The target is the protein component of ribonuclease P from Bacillota.

Target sequence: MKFSVSMKKNHEFRRLYAKGKSAATPSLVVYFRQTNRDYNKLGVTVSTKVGNAVKRNLVRRRLREIYRLNEERIPKGIDMVVVARQKSPYVSYAELEKAYLYACSRLQILSDLPKSGDNG

Starting nanobody, numbered sequentially along its chain: QGQLVESGGGLVQPGGSLRLSCADAGDIIGRTTVAWYRQAPGKERELVARILGGGNIFYADFVKGRFTISRDNAKSTLYLQMNSLKPEDTAMYYCARMGYYRAGEDYWGQGTRVTVSA

In silico complex, binder last:
């Protein structure tokens, strides 16, 4: 990831759930808040209600990859948590990505500016 | 090109007001993350206020409702209205256009000095 690190502390997740703005889709919810930092923290939450360990690991990996591949369209200076909903292991990767981008657009944190020089 | 030019700084008494301006020749200020930062002598640069490209606004805790960030997209200009100024607000103030990717592509102005003293 270019300007993001993993969110690791439980209190950071709880703060985002309590004070962040959110947008929900049938398969996921995106929470975000601005911070005084110039980089991002990404958390991904996949509860046991989503499924077994195999399903949860698949969904977590997909959501991290979706974030990574679209990171340049997300502003610097925010914390984000993506929460998987129970449908998430049963939708395609493309559907999950579309849901993620839709939620980011609803939150007004999805840029329409062209990517600078990055073809890889 | 991304030249940012700040103006509006000066000497002001405690309780006074100043309006900082930042002109952006690059003409994308309304579509990117823009911010005001400040740096007092002997301190690290710190965020004052930020507008995300989509319009979401953030203020640092020390602002406490005293400052207002805004932008005029038609003029490609970012503003910081500073009211109820305190001596602690004395610093060099920088305009920045940042936040959509690649740290090396952030743009900073040269700064405008604000001095708050009796």
């Amino acid at each position: 990831m270019k300007f993001s690190v993993s969110m690791k502390k439980n209190h950071e997740f709880r703060r985002l759930y309590a004070k962040g703005k959110s947008a929900a889709t049938p398969s996921l919810v995106v929470y975000f808040r601005q911070t005084n930092r110039d980089y991002n923290k990404l958390g991904v939450t996949v509860s046991t209600k989503v499924g077994n360990a195999v399903k949860r690991n698949l969904v977590r990996r997909r959501l991290r990859e979706i974030y990574r591949l679209n990171e340049e369209r997300i502003p610097k200076g925010i914390d984000m948590v993506v929460v998987a909903r129970q449908k998430s292991p049963y939708v395609s990767y493309a559907e999950l990505e579309k849901a993620y981008l839709y939620a980011c657009s609803r939150l007004q944190i999805l840029s329409d500016l062209p990517k600078s020089g990055d073809n890889g | 090109q991304g030249q940012l030019v700040e103006s509006g700084g000066g000497l002001v008494q405690p309780g006074g007001s100043l309006r900082l301006s930042c002109a952006d020749a690059g003409d994308i200020i309304g579509r990117t993350t823009v911010a005001w930062y400040r740096q007092a002598p002997g301190k690290e640069r710190e965020l004052v206020a930020r507008i995300l490209g989509g319009g979401n606004i953030f203020y640092a805790d020390f602002v406490k409702g005293r400052f207002t960030i805004s932008r005029d997209n038609a003029k490609s200009t970012l503003y910081l209205q500073m009211n109820s100024l305190k001596p602690e607000d004395t610093a060099m103030y920088y305009c920045a256009r940042m936040g959509y990717y690649r740290a090396g592509e952030d743009y900073w102005g040269q700064g405008t000095r604000v001095t708050v003293s009796a």

All structures and binding outcomes described here are computed, not measured.

## Mutant 1: G53→V and D106→T

The nanobody's G53, in CDR2, has no steady target contact, while D106, in CDR3, forms a salt bridge with target K76. What do G53→V and D106→T do together?

Result: Predicted binding is stronger, and both mutations are kept. T106 hydrogen-bonds to target K76, and V53 grazes target Q108. The pose shifts, adding contacts that include a backbone hydrogen bond between binder G54 and target Q108, while others with target L107 and E72 are lost. The new seating may explain the gain, but neither mutation can be credited alone.

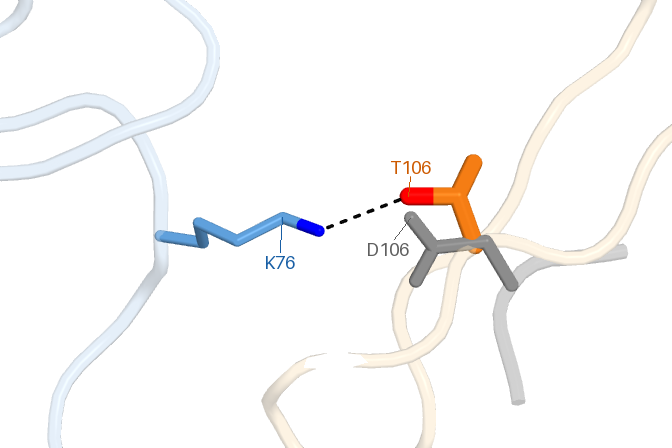
D106→T beside target K76, with the old side chain gray, the new one orange and the target blue. Throughout, dashed lines are the polar contacts of just the one model drawn; only those that persist from model to model count as bonds in the text.

## Mutant 2: G54→T and Y101→L

G54 now pairs its backbone with target Q108, and Y101 in CDR3 rests against target P114 and N119. How does the design respond to G54→T with Y101→L?

Result: The predicted loss is large, with no reliable placement on the target. The backbone pairing may need glycine's flexibility, though either mutation could be responsible.

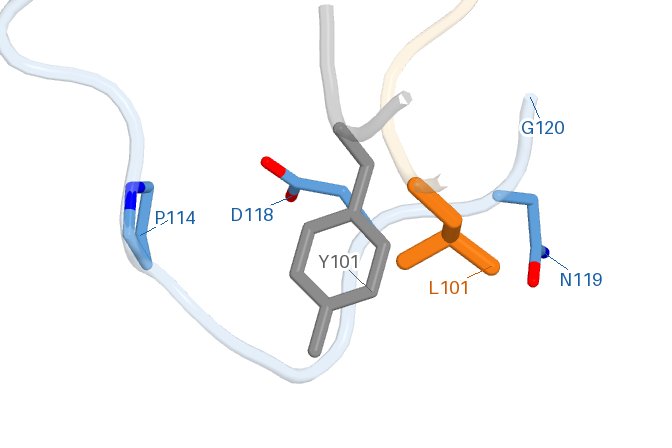
Y101→L with target P114, D118, N119 and G120.

## Mutant 3: M98→S

M98, in CDR3, lies against target K76. What happens when M98→S shortens this side chain?

Result: A predicted gain makes this the best design so far. S98 has no steady contact, and binder Y100 leaves target P114, but binder G54, N56 and A103 add hydrogen bonds to target Q108, L107 and E72, respectively. Removing bulk probably lets the loops settle more favorably.

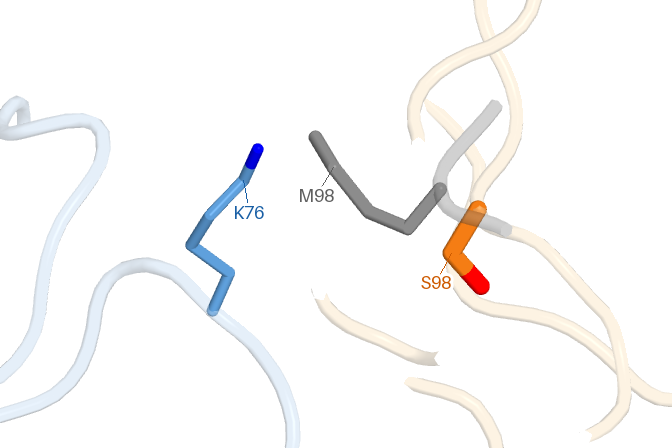
M98→S beside target K76.

## Mutant 4: F58→Q and G104→R

In CDR2, F58 covers target Q34, T35 and N36. In CDR3, the backbone of G104 hydrogen-bonds to target E72 and K76. What follows from F58→Q and G104→R?

Result: Predicted binding is far weaker, and the model cannot place the nanobody with confidence. Losing the aromatic face or crowding CDR3 could each account for this.

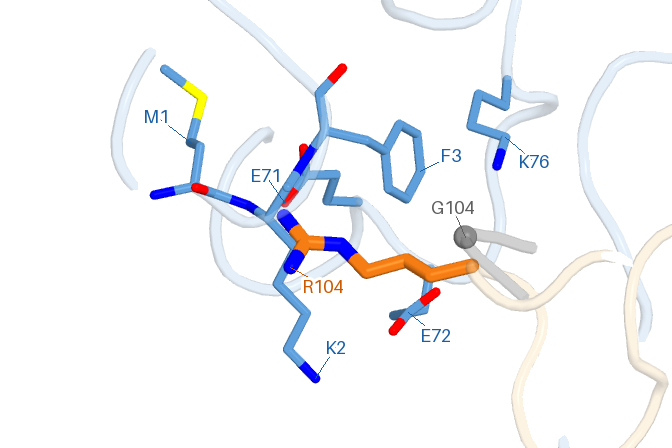
G104→R, overlaid on the earlier pose, near target K2, F3, E72 and K76.

## Mutant 5: I28→L

I28, in CDR1, makes no lasting contact with the target. What is the effect of I28→L?

Result: Predicted binding is about the same, and I28 stays. Leucine makes no lasting contact either, so the interface probably feels little of this conservative swap.

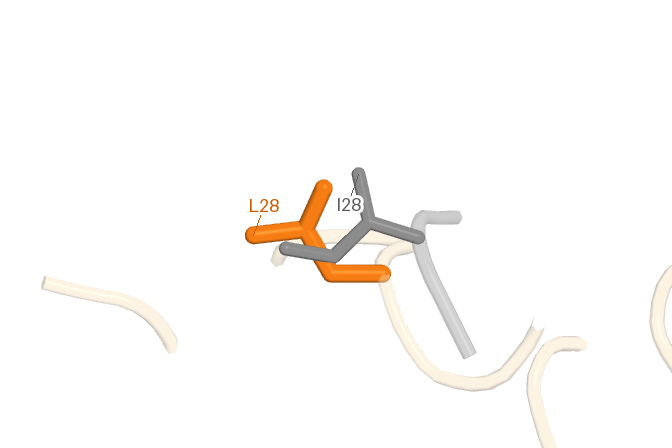
I28→L, with no target residue near enough to draw.

## Mutant 6: R50→W and Y100→G

R50, in CDR2, hydrogen-bonds to target Q34 and to the target backbone at T35, R37 and G77. Y100, in CDR3, only brushes target S111 and D112. How do R50→W and Y100→G fare?

Result: They bring a large predicted loss and leave no dependable pose. Tryptophan cannot reproduce arginine's spread of hydrogen bonds, which is the likelier cause, although glycine may also loosen CDR3.

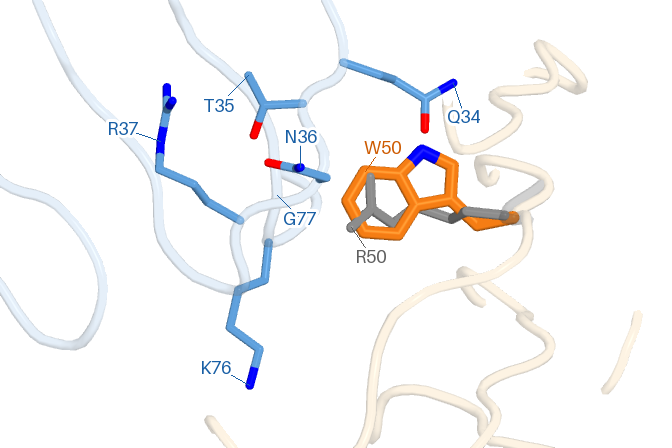
R50→W, overlaid on the earlier pose, among target Q34, T35, N36, R37, K76 and G77.

## Mutant 7: N56→Q

N56, in CDR2, hydrogen-bonds to target K21 and the backbone of target L107, while its own backbone bonds to target Q34. What does the extra length of N56→Q do?

Result: The prediction hardly moves, so N56 remains. Q56 keeps the bonds to target Q34 and L107 and trades target K21 for F32 and the Q108 backbone. Binder G54 loses one bond to target Q108. These changes seem to cancel.

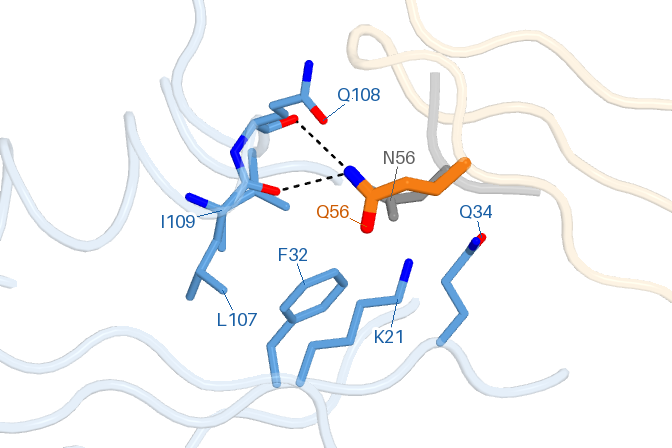
N56→Q among target K21, F32, Q34, L107 and Q108.

## Mutant 8: R102→K

R102, in CDR3, leans on target E72 and sits near the like charge of target K2. How does R102→K compare?

Result: Predicted binding is essentially unchanged, and R102 is retained. Lysine still leans on target E72, and although the close approach to target K2 is gone, the two positive side chains appear to serve about equally.

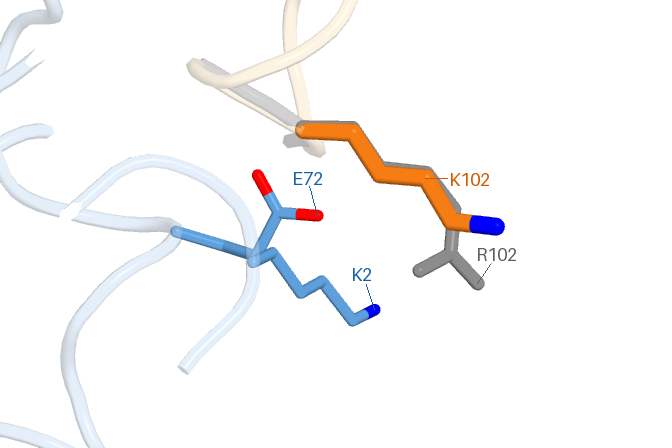
R102→K with target K2 and E72.

## Mutant 9: R50→S and G104→Q

Binder R50 bonds to target Q34, T35, R37 and G77, and the backbone of binder G104 to target E72 and K76. What comes of R50→S with G104→Q?

Result: Binding is predicted to be much weaker. S50 keeps only the bond to target Q34. Q104 meets target F3, E72 and K76 and bonds to the target backbone at I74 and P75, but framework residue L47 leaves target N36. The new contacts apparently cannot replace the arginine's network, though glutamine may carry its own cost.

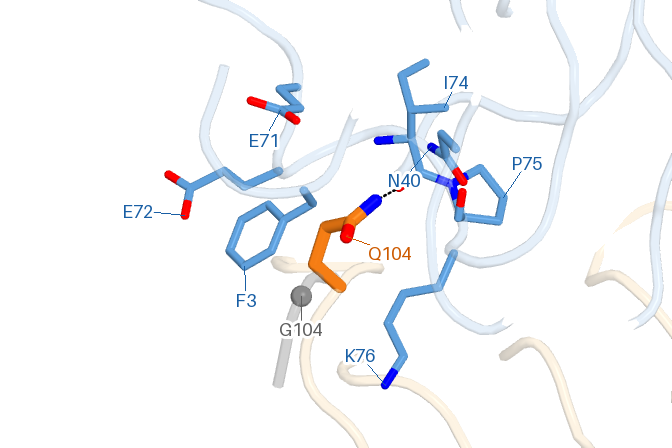
G104→Q among target F3, E72, I74, P75 and K76.

## Mutant 10: L52→F and Y101→R

L52, in CDR2, nestles against target F32, Q34 and P75, while binder Y101 lies on target L113 and P114. Where do L52→F and Y101→R lead?

Result: The pair gives a large predicted loss. F52 exchanges target F32 for I78, and R101 bonds to the backbone of target P114. Binder R50, G54 and N56 each lose a hydrogen bond, suggesting that the larger ring displaces its CDR2 neighbors.

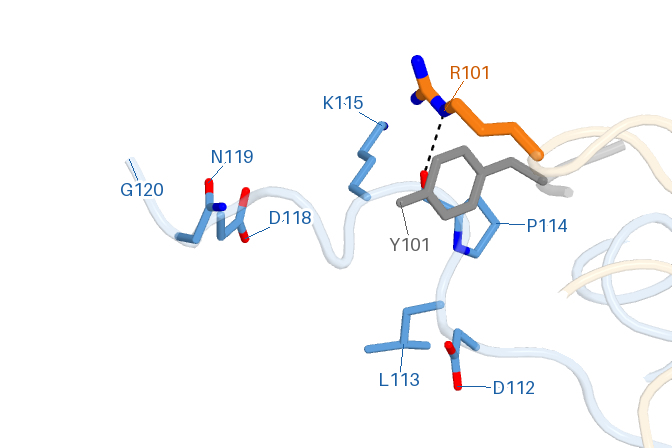
Y101→R near target D112, L113, P114 and D118.

## Mutant 11: Y100→R and G104→S

Binder Y100 has only light contact with target S111 and D112, and binder G104 reaches target E72 and K76 through its backbone. What do Y100→R and G104→S change?

Result: Predicted binding strengthens, and both mutations join the best design so far. R100 rests on target G120. S104 hydrogen-bonds to target E72 through both side chain and backbone, and it and binder A103 contact target F3. A small hydroxyl plausibly suits this spot beside a carboxylate, but the two mutations' shares are unresolved.

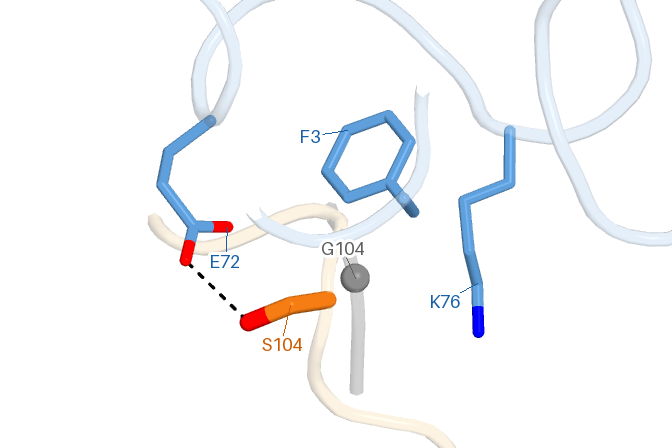
G104→S with target F3, E72 and K76.

## Mutant 12: N56→I and R100→Y

Binder N56 bonds to target K21, Q34 and L107, and binder R100 touches target G120. What happens with N56→I and R100→Y?

Result: Predicted binding is weaker. I56 lies against target F32 and keeps its backbone bond to target Q34, but the bonds to target K21 and L107 disappear. Y100 contacts target L113, while binder Y101 loses target D118 and G120. Lost hydrogen bonds in either loop could be the reason.

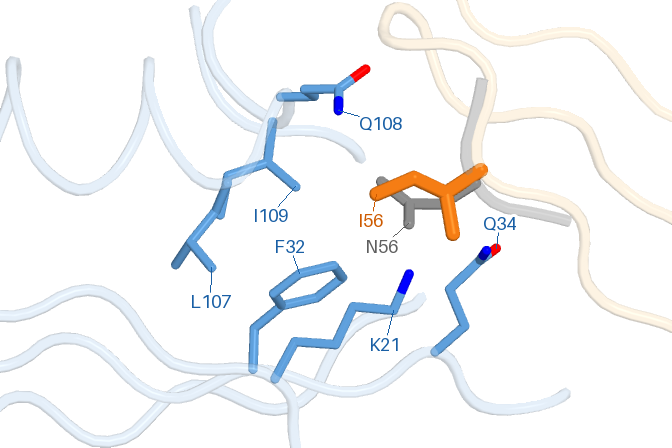
N56→I among target K21, F32, Q34 and L107.

## Mutant 13: L52→F and R100→Y

Binder L52 sits against target F32, Q34 and P75, and binder R100 against target G120. How does L52→F behave when paired with R100→Y?

Result: A large predicted loss follows. Y100 meets target L113, F52 again swaps target F32 for I78, and binder R50, G54 and N56 again lose hydrogen bonds. The same disruption with two different partner mutations points to phenylalanine being too bulky here.

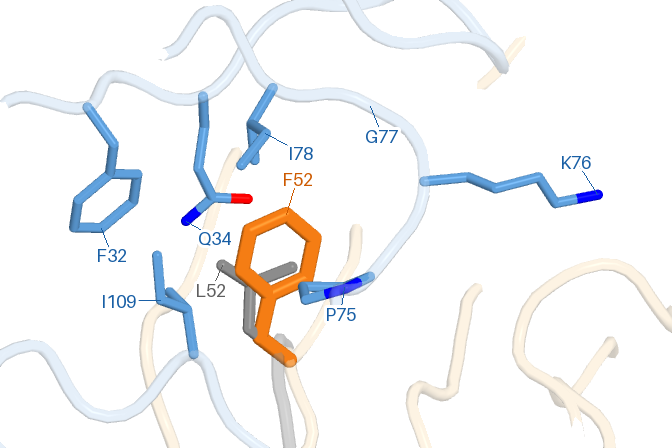
L52→F among target F32, Q34, P75 and I78.

## Mutant 14: R31→S and R50→V

R31, in CDR1, skims target D112, while binder R50 bonds to target Q34, T35, R37 and G77. What is the effect of R31→S with R50→V?

Result: Predicted binding is far weaker, and the nanobody adopts a different pose. S31 just reaches target K76, and V50 just reaches target P114. Valine's side chain cannot hydrogen-bond, and all three mutants lacking R50 show large losses, which implicates this position although it was never changed alone.

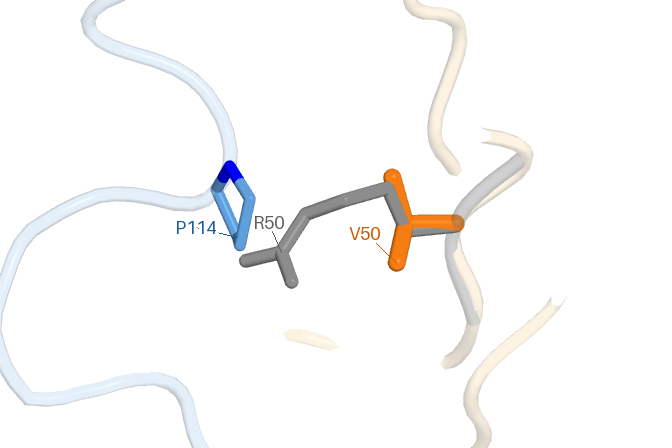
R50→V near target P114, with the old binder overlaid on the mutant's pose.

## Mutant 15: T106→E

Binder T106 hydrogen-bonds to target K76, which formed a salt bridge with the original aspartate. What does T106→E do?

Result: This single mutation causes a large predicted loss. E106 finds no steady partner. Despite some new contacts, including a salt bridge from binder R100 to target D112, binder R50 loses its bonds to target Q34 and T35, and binder L47 leaves target N36. The longer acid may fit poorly and unsettle the interface, even with an opposite charge nearby.

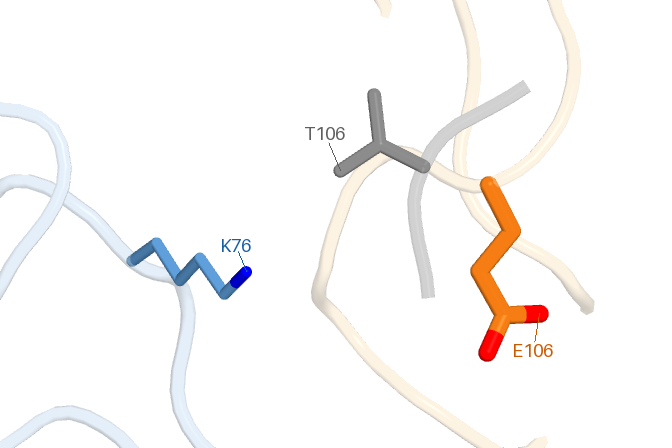
T106→E with target K76.

## Mutant 16: I28→L and Y101→R

Binder I28 has no steady contact, whereas binder Y101 spreads over target D112, L113, P114, D118 and G120 and hydrogen-bonds to D118. How do I28→L and Y101→R fare?

Result: Predicted binding holds about level, and neither mutation is adopted. L28 stays out of contact, R101 only grazes target E72, P114 and N119, and binder S104 gains a backbone bond to target K76. Tyrosine's contacts with the target's tail may be worth little, which also supports L52→F as the main problem in mutant 10.

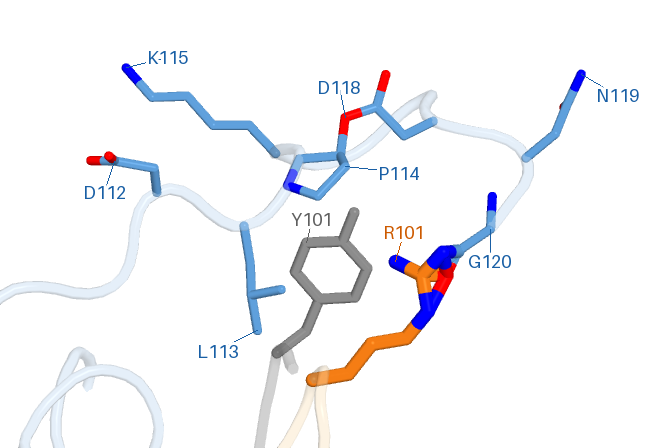
Y101→R near target D112, L113, P114, D118, N119 and G120.

## Mutant 17: G54→E and F58→T

The backbone of binder G54 bonds to target Q108, and binder F58 lies across target Q34, T35 and N36. What results from G54→E and F58→T?

Result: Predicted binding falls steeply, and no trustworthy pose emerges. A side chain at position 54 may obstruct the backbone pairing, and threonine offers less surface than phenylalanine. Their effects cannot be separated.

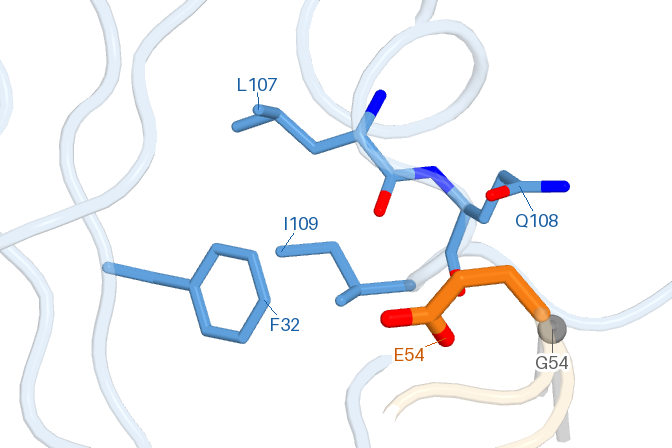
G54→E, overlaid on the earlier pose, near target F32, L107, Q108 and I109.

## The final design and what the target favors

The best design overall is mutant 11, carrying G53→V, M98→S, Y100→R, G104→S and D106→T. Its predicted binding is far stronger than the starting nanobody's, and its interface is modelled with confidence.

Final sequence: QGQLVESGGGLVQPGGSLRLSCADAGDIIGRTTVAWYRQAPGKERELVARILVGGNIFYADFVKGRFTISRDNAKSTLYLQMNSLKPEDTAMYYCARSGRYRASETYWGQGTRVTVSA

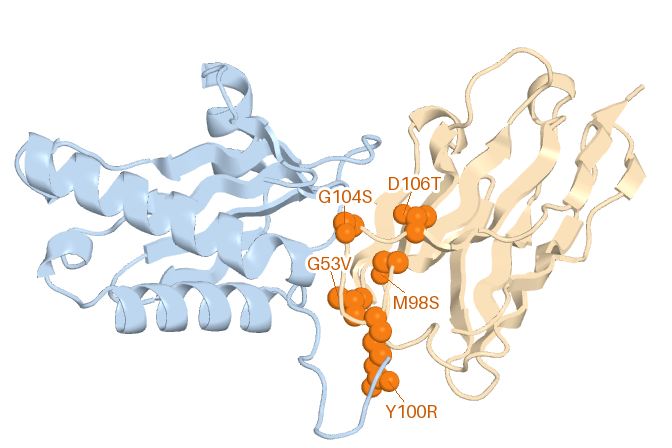
The final complex, with the target pale blue, the binder pale orange and side chains that differ from the start as orange spheres.

The predictions favor an interface anchored by CDR2. Arginine at binder position 50 ties together target Q34, T35, R37 and G77. Leucine at 52 fits against target F32, Q34 and P75, glycine at 54 pairs with target Q108, and an amide at 56 reaches the backbone of target L107. Phenylalanine at 58 covers target Q34 to N36, with binder L47 also touching target N36. Most of these preferences are inferred from paired mutations.

In CDR3, the predictions favor small polar residues near target E72 and K76: serine at 98 and 104, and threonine at 106. Only the gain from serine at 98 was isolated. Binder positions 28, 101 and 102 appear more tolerant, accepting leucine, arginine and lysine, respectively.

The predictions argue against replacing the binder's R50, G54 or F58, enlarging its L52 to phenylalanine, or placing glutamate at 106, and more tentatively against a hydrophobic residue at 56. Extra contacts with the target's tail are not expected to make up for a disturbed CDR2 hydrogen-bond network.